The binder covers a largely hydrophobic surface of the target, a DUF559 domain-containing protein, made up of two helices, the edge of a strand and the C-terminal tail, with charged residues along its rim.

Target sequence: MSSDLKVLITELEAKITDEKARFEIAKEILNEEPIIEYRPPFLNGLELDAFFQKYQIALEVQGAQHRFHSTSWYKDVKKLEDIVNRDRQKRCICLDNGIFLLEVWYDQNPEIVIPERIRKIKEFVNQASKSFDFL

Starting binder, a three-helix minibinder of 65 residues: MTIAEIIRKIKEFARRHRSSGSDDAQALLEAADEMYDAFSLGDDDENIDELARLHEEYLQRLKRQ

Predicted complex (target, then binder):
Amino acid sequence: MSSDLKVLITELEAKITDEKARFEIAKEILNEEPIIEYRPPFLNGLELDAFFQKYQIALEVQGAQHRFHSTSWYKDVKKLEDIVNRDRQKRCICLDNGIFLLEVWYDQNPEIVIPERIRKIKEFVNQASKSFDFL
Amino acid sequence: MTIAEIIRKIKEFARRHRSSGSDDAQALLEAADEMYDAFSLGDDDENIDELARLHEEYLQRLKRQ
């Protein structure tokens, strides 16, 4: 009985530790303290794991439950559809509010992925600025 | 200007041209959504570069209309 609770607590602590490590990497690159568990009214009760207000970038850590390759997920198609639709809806709401949602998967190396994603975003923003002179 | 603001402005520009029945405007709207998702979810650099090229091509066509 208590060993099951200890396993759950350990798993939750590991998840929190992994998320904090990713936040620190992004914090160092962006040179900005994020707002943790940001819940603005326009998200209608949804939250963003970390929000960098100066850059208008939100960092989201995605877990295994968002993968379509699990056989248990295939057997519950409606539950899977609900998760996918909510993720897409969050991206759409963020875009409409000028926030970029950066999604990083739990099984990716954050020391490689986060810097490369931010670098690519900065390259695009720099190149796209000439195309917006008329706008 | 942030990447989300850039993409949103492109979509607003494309929407203004949709009422004229432009296929290029619809293509730009779709490319802009795909670009946001590619940056958000992480895609191969080659795919992102291709989306950026297509986005630029349709944007320039609409500017000339």

All structures and binding outcomes here are computed, not measured. Each round modifies the parent, the best design so far, and its substitutions are carried forward only if predicted binding improves.

In round 1, methionine 1 to phenylalanine with aspartate 45 to glutamate is a large predicted loss for binding. In the parent, Met1 touches target Phe132 and Asp45 lies against target Lys120. The variant cannot be placed reliably, so contacts do not explain the loss.

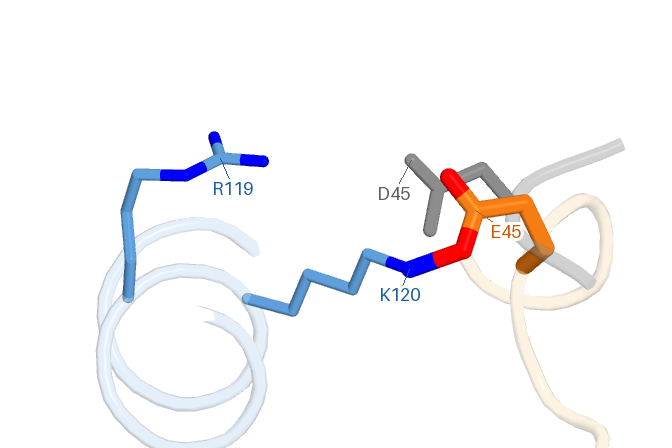
Aspartate 45 to glutamate, with the old side chain gray, the new one orange, and target Arg119 and Lys120 blue. These views use one predicted model apiece and draw its polar contacts as dashes; the text follows the consensus of the predictions, so the two can differ.

With glutamate 56 to valine and leucine 59 to valine in round 2, predicted binding comes out much stronger than the parent's. Glu56 only grazes target Ser131, whereas Val56 rests on target Phe132. Position 59 trades target Phe134 for Phe132 and Leu135, and binder Met1 and Ile6 take up target Phe134. A more nonpolar face probably suits this hydrophobic tail. Both substitutions are kept.

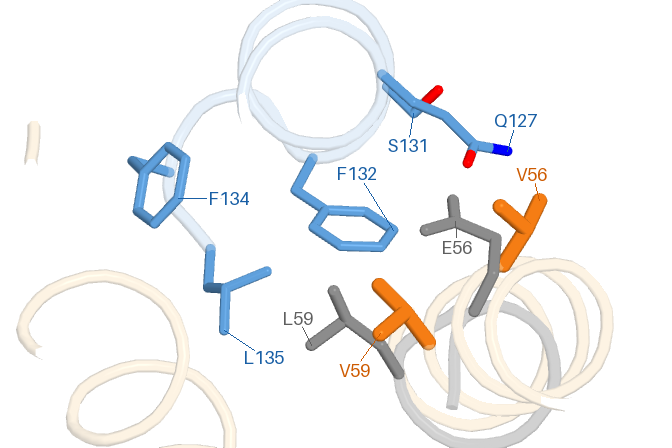
Glutamate 56 and leucine 59, each to valine, near target Ser131, Phe132, Phe134 and Leu135.

The round 3 variant, isoleucine 6 to valine with serine 40 to aspartate, is predicted to bind far worse. No dependable pose emerges. The parent's Ser40 sits against target Phe100 and hydrogen-bonds to the target backbone at Leu101 and Glu103, a close fit that may exclude a carboxylate.

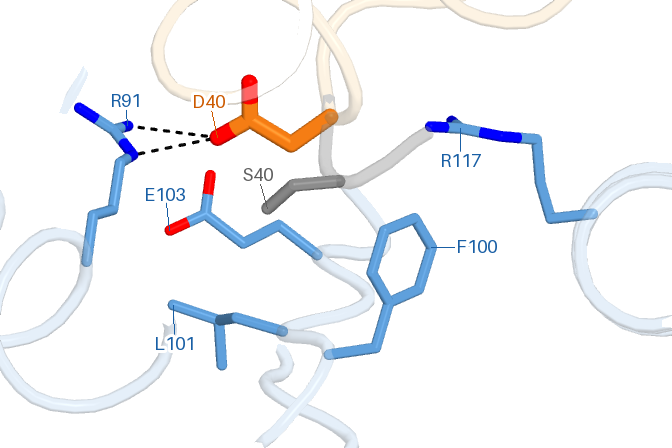
Serine 40 to aspartate, near target Phe100, Leu101 and Glu103.

In round 4, with phenylalanine 13 to methionine, methionine 35 to phenylalanine and serine 40 to proline, modelled recognition of the target is far poorer. The parent's Phe13 and Met35 contact target Leu135 and Phe124, respectively, but the variant's placement is uncertain. Proline lacks an amide hydrogen and could disrupt backbone pairing with the target strand.

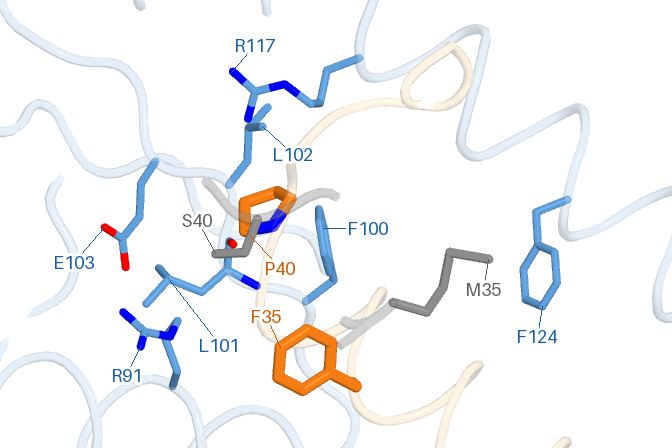
Serine 40 to proline and methionine 35 to phenylalanine, overlaid on the parent's pose near target Phe100, Glu103 and Phe124.

Carrying phenylalanine 13, methionine 35 and glycine 42 each to tyrosine, plus serine 40 to glutamine, the modelled round 5 complex appears far less stable than the parent's. Its geometry is unresolved. Added bulk near the target strand and Arg117 is one possible cause.

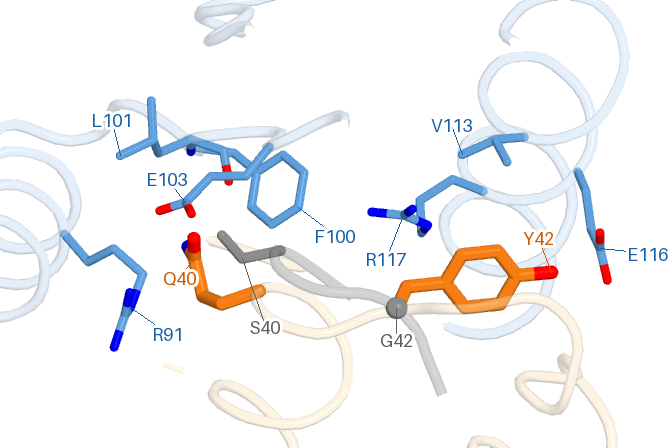
Serine 40 to glutamine and glycine 42 to tyrosine, overlaid on the parent's pose near target Glu103 and Arg117.

In round 6, combining arginine 16 to serine, methionine 35 to lysine, leucine 41 to valine and alanine 52 to lysine is a large predicted loss. Although no trustworthy pose results, both lysines replace nonpolar neighbours of target Phe124, where burying charge is probably costly.

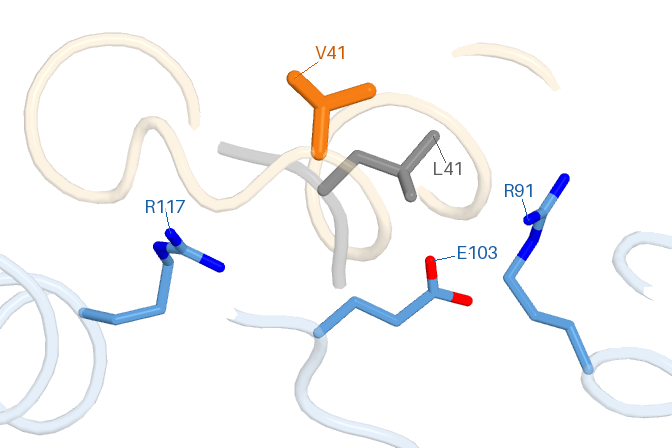
Leucine 41 to valine, overlaid on the parent's pose near target Arg91 and Glu103.

With serine 40 to glutamate and lysine 63 to leucine in round 7, computed binding comes out far weaker. The binder has no settled position. Glutamate may crowd the target strand, and leucine cannot reproduce the hydrogen bond from Lys63 to the backbone of target Phe132.

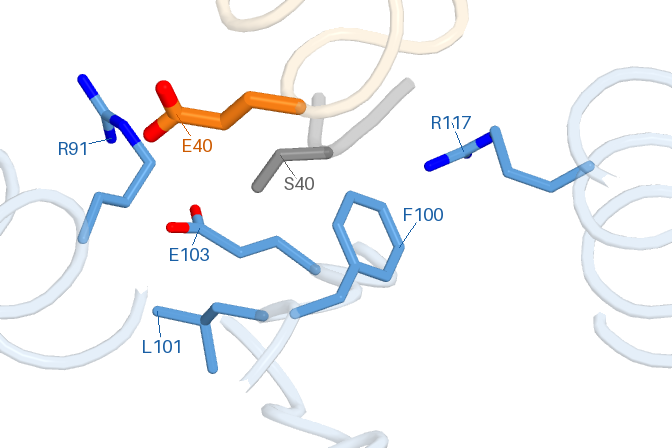
Serine 40 to glutamate, overlaid on the parent's pose near target Phe100, Leu101 and Glu103.

The round 8 variant, aspartate 49 to leucine with valine 56 to glutamine, is predicted to bind far worse. Position 49 loses its salt bridge to target Lys120, although binder Asp45 forms one instead. Gln56 hydrogen-bonds to target Ser131 but leaves Phe132, and binder Val59 loses target Leu135. The new polar contacts apparently do not repay the lost packing.

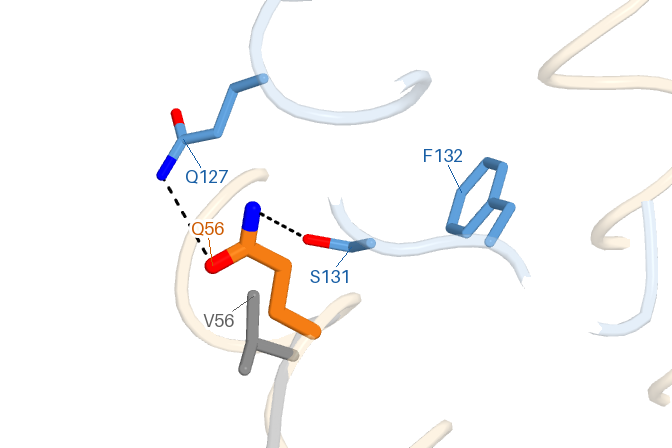
Valine 56 to glutamine, near target Gln127, Ser131 and Phe132.

In round 9, with isoleucine 6 to valine, phenylalanine 39 to leucine and alanine 52 to histidine, predicted recognition is better. Val6 exchanges target Ala128 for Phe124, Leu39 keeps the packing partners of Phe39, and His52 reaches target Gln127 as well as Phe124. Together they may fit more closely around that ring, and all three pass into the parent. Valine's acceptance here points to Asp40 as the likelier problem in round 3.

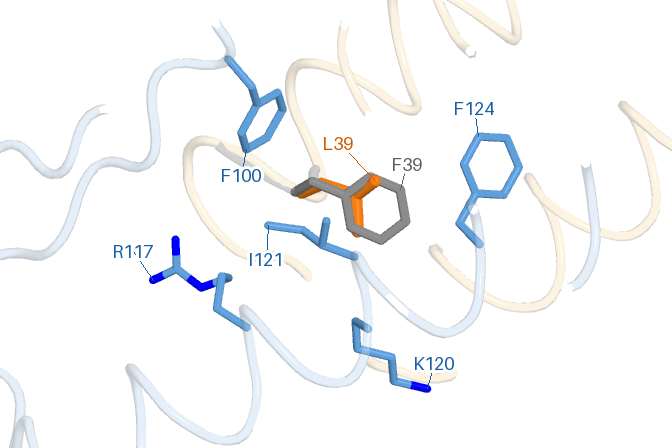
Phenylalanine 39 to leucine, near target Phe100, Ile121 and Phe124.

Carrying isoleucine 3 to valine, valine 6 to isoleucine, arginine 8 to glutamine and methionine 35 to isoleucine, the modelled round 10 complex appears about as stable as the parent's. The three aliphatic replacements all retain target Phe124, suggesting some latitude there. Gln8 swaps packing on target Leu95 for hydrogen bonds to the backbone of Leu95 and Asp96. The parent stands.

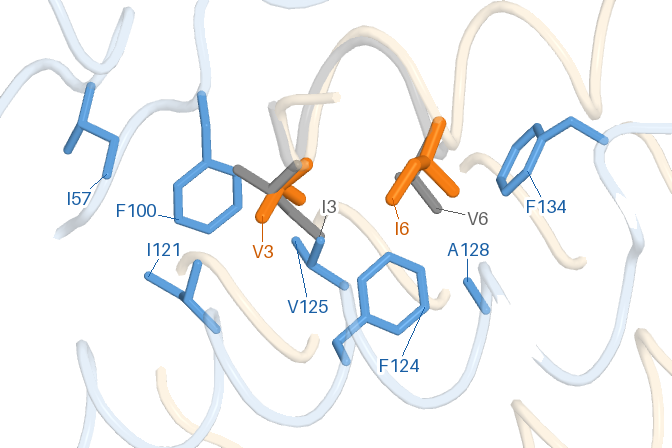
Isoleucine 3 to valine and valine 6 to isoleucine, near target Phe100, Phe124 and Val125.

In round 11, arginine 8 to glutamine with phenylalanine 13 to leucine and glycine 42 to serine is a large predicted loss. There is no reliable complex to interpret. Since Gln8 is tolerated in round 10, suspicion falls on Leu13 or Ser42.

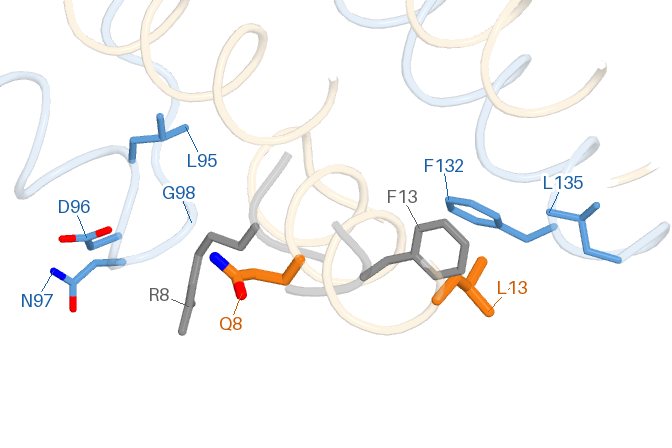
Phenylalanine 13 to leucine and arginine 8 to glutamine, with target Leu95, Asp96 and Leu135.

With isoleucine 3 to valine, phenylalanine 13 to tryptophan, methionine 35 to isoleucine and histidine 55 to alanine in round 12, predicted binding comes out stronger. Val3 and Ile35 stay on target Phe124, and Trp13 offers target Leu135 a broader ring. Ala55 keeps target Phe132 but releases Phe124, perhaps making room for binder His52, which now touches target Ala128 and hydrogen-bonds to Ser131. No single contribution is isolated, and all four are kept.

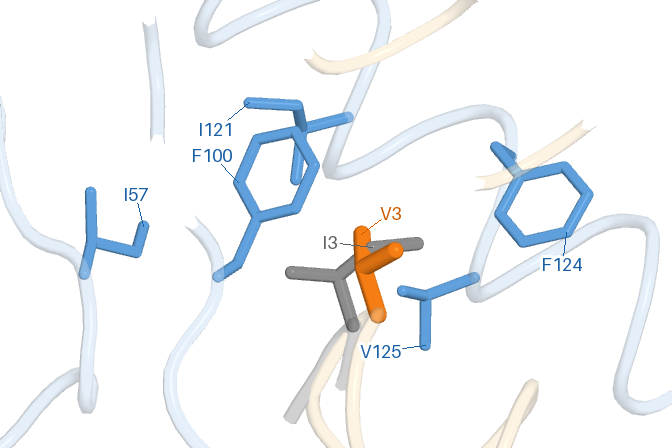
Isoleucine 3 to valine, near target Phe100, Ile121 and Phe124.

The round 13 variant, with alanine 4 to glutamine, isoleucine 10 to methionine and leucine 39 to valine, is predicted to bind far worse. Its pose is undetermined. Glutamine may not fit where Ala4 meets target Gly98 and Ile99, and Val39 may fall short of target Phe100 and Phe124.

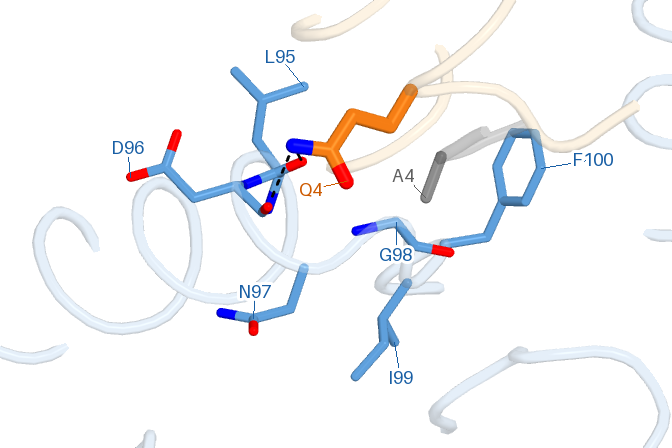
Alanine 4 to glutamine, near target Gly98 and Ile99.

In round 14, with aspartate 37 to asparagine, alanine 38 to serine, serine 40 to alanine and histidine 52 to leucine, predicted recognition is essentially intact. Asn37 replaces a salt bridge to target Arg91 with a hydrogen bond, position 38 remains without a lasting contact, and Leu52 retains only target Phe132. Ala40 loses the bond to target Leu101 but keeps its backbone bonds to target Glu103 and Arg117, suggesting that small size matters more than the hydroxyl. The parent is unchanged.

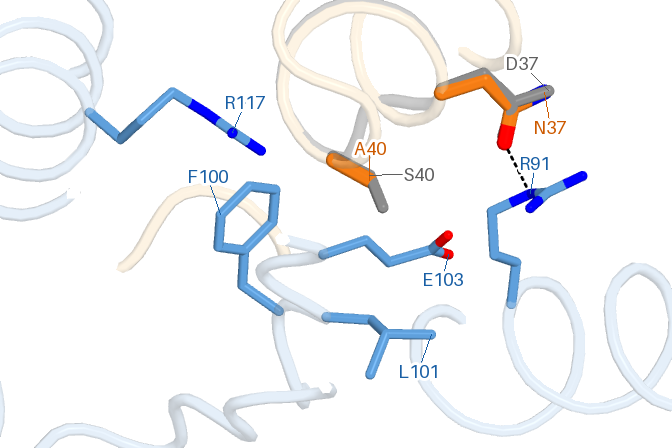
Serine 40 to alanine and aspartate 37 to asparagine, near target Arg91, Leu101 and Glu103.

Carrying leucine 41 to phenylalanine, aspartate 43 to phenylalanine and valine 56 to leucine, the modelled round 15 complex appears far less stable. The new rings reach target Ile83 and Leu80, but Leu56 leaves target Phe132 for Gln127 and Ala128, and binder Met1, Val6 and Lys9 lose target Phe134. A looser hold on the tail probably outweighs the additions.

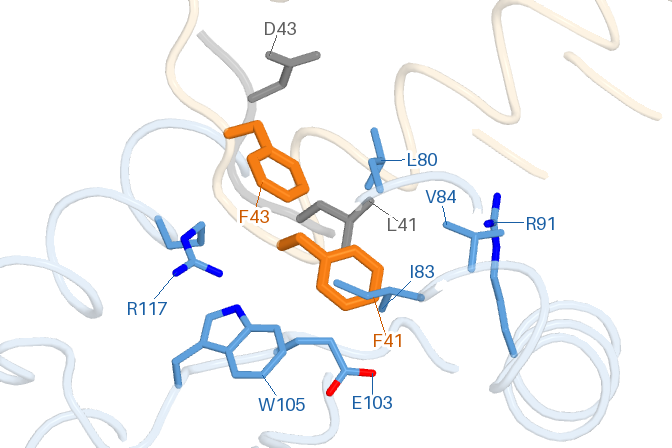
Leucine 41 and aspartate 43, each to phenylalanine, near target Leu80, Ile83 and Glu103.

In round 16, lysine 9 to histidine with leucine 41 to arginine is a predicted loss for binding. His9 keeps target Phe134 and adds Leu135. Where Leu41 lies against target Arg91 and Glu103, Arg41 brings a positive charge beside Arg91, a likely source of repulsion. Binder His52 also loses its hydrogen bond to target Ser131.

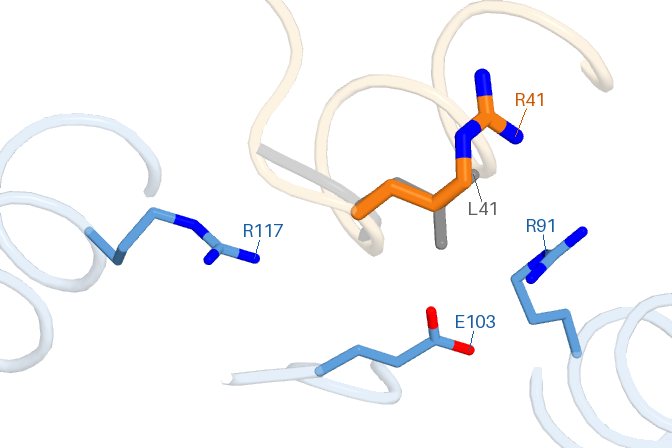
Leucine 41 to arginine, near target Arg91, Glu103 and Arg117.

With leucine 39 to isoleucine, serine 40 to threonine and aspartate 45 to leucine in round 17, computed binding comes out far weaker. Ile39 preserves leucine's contacts, but Thr40 loses the hydrogen bonds to target Leu101 and Glu103, possibly because its extra methyl crowds the strand. Leu45 forfeits the salt bridge to target Lys120.

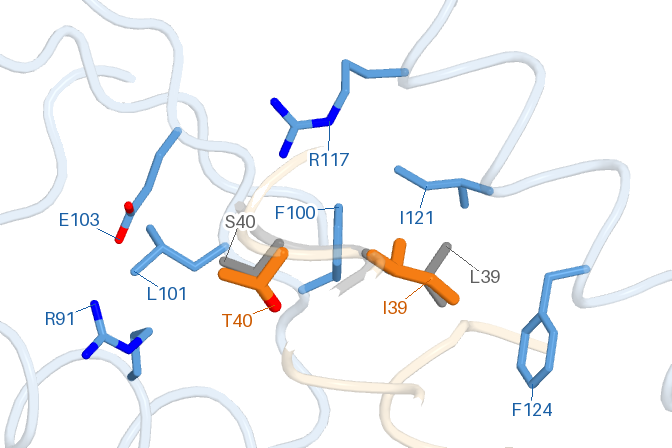
Serine 40 to threonine and leucine 39 to isoleucine, near target Phe100, Leu101, Glu103 and Phe124.

The best design is the round 12 variant, which accumulates the substitutions of rounds 2, 9 and 12 and is predicted to bind far better than the starting binder.

Final sequence: MTVAEVIRKIKEWARRHRSSGSDDAQALLEAADEIYDALSLGDDDENIDELHRLAVEYVQRLKRQ

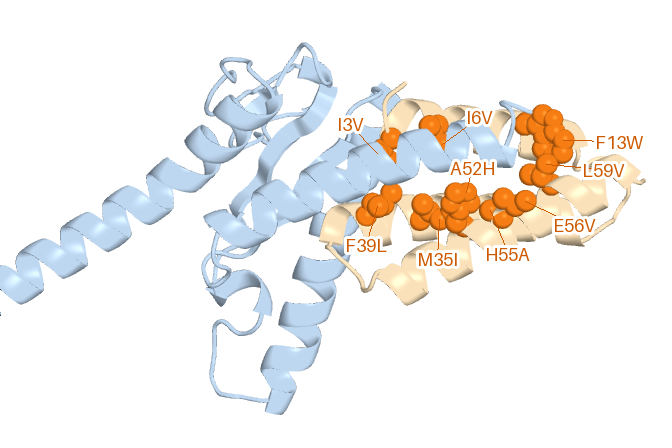
The final complex, with the target pale blue, the binder pale orange, and side chains that differ from the start as orange spheres.

Because substitutions come in groups, preferences at single positions are inferred. The predictions favor aliphatic side chains at binder positions 3, 6, 35 and 39 around target Phe124, with His52 alongside. For the target tail, from Phe132 to Leu135, they favor compact nonpolar residues at binder positions 55, 56 and 59, accompanied by Trp13. Along the target strand, the favored designs retain binder Tyr36, which is never varied, a small Ala4, and serine or alanine at position 40. At the rim they keep binder Leu41 beside target Arg91 and an aspartate paired with target Lys120. The predictions disfavor anything larger than serine at binder position 40, positive charge facing target Arg91 or Phe124, and new peripheral contacts gained at the expense of packing on the tail.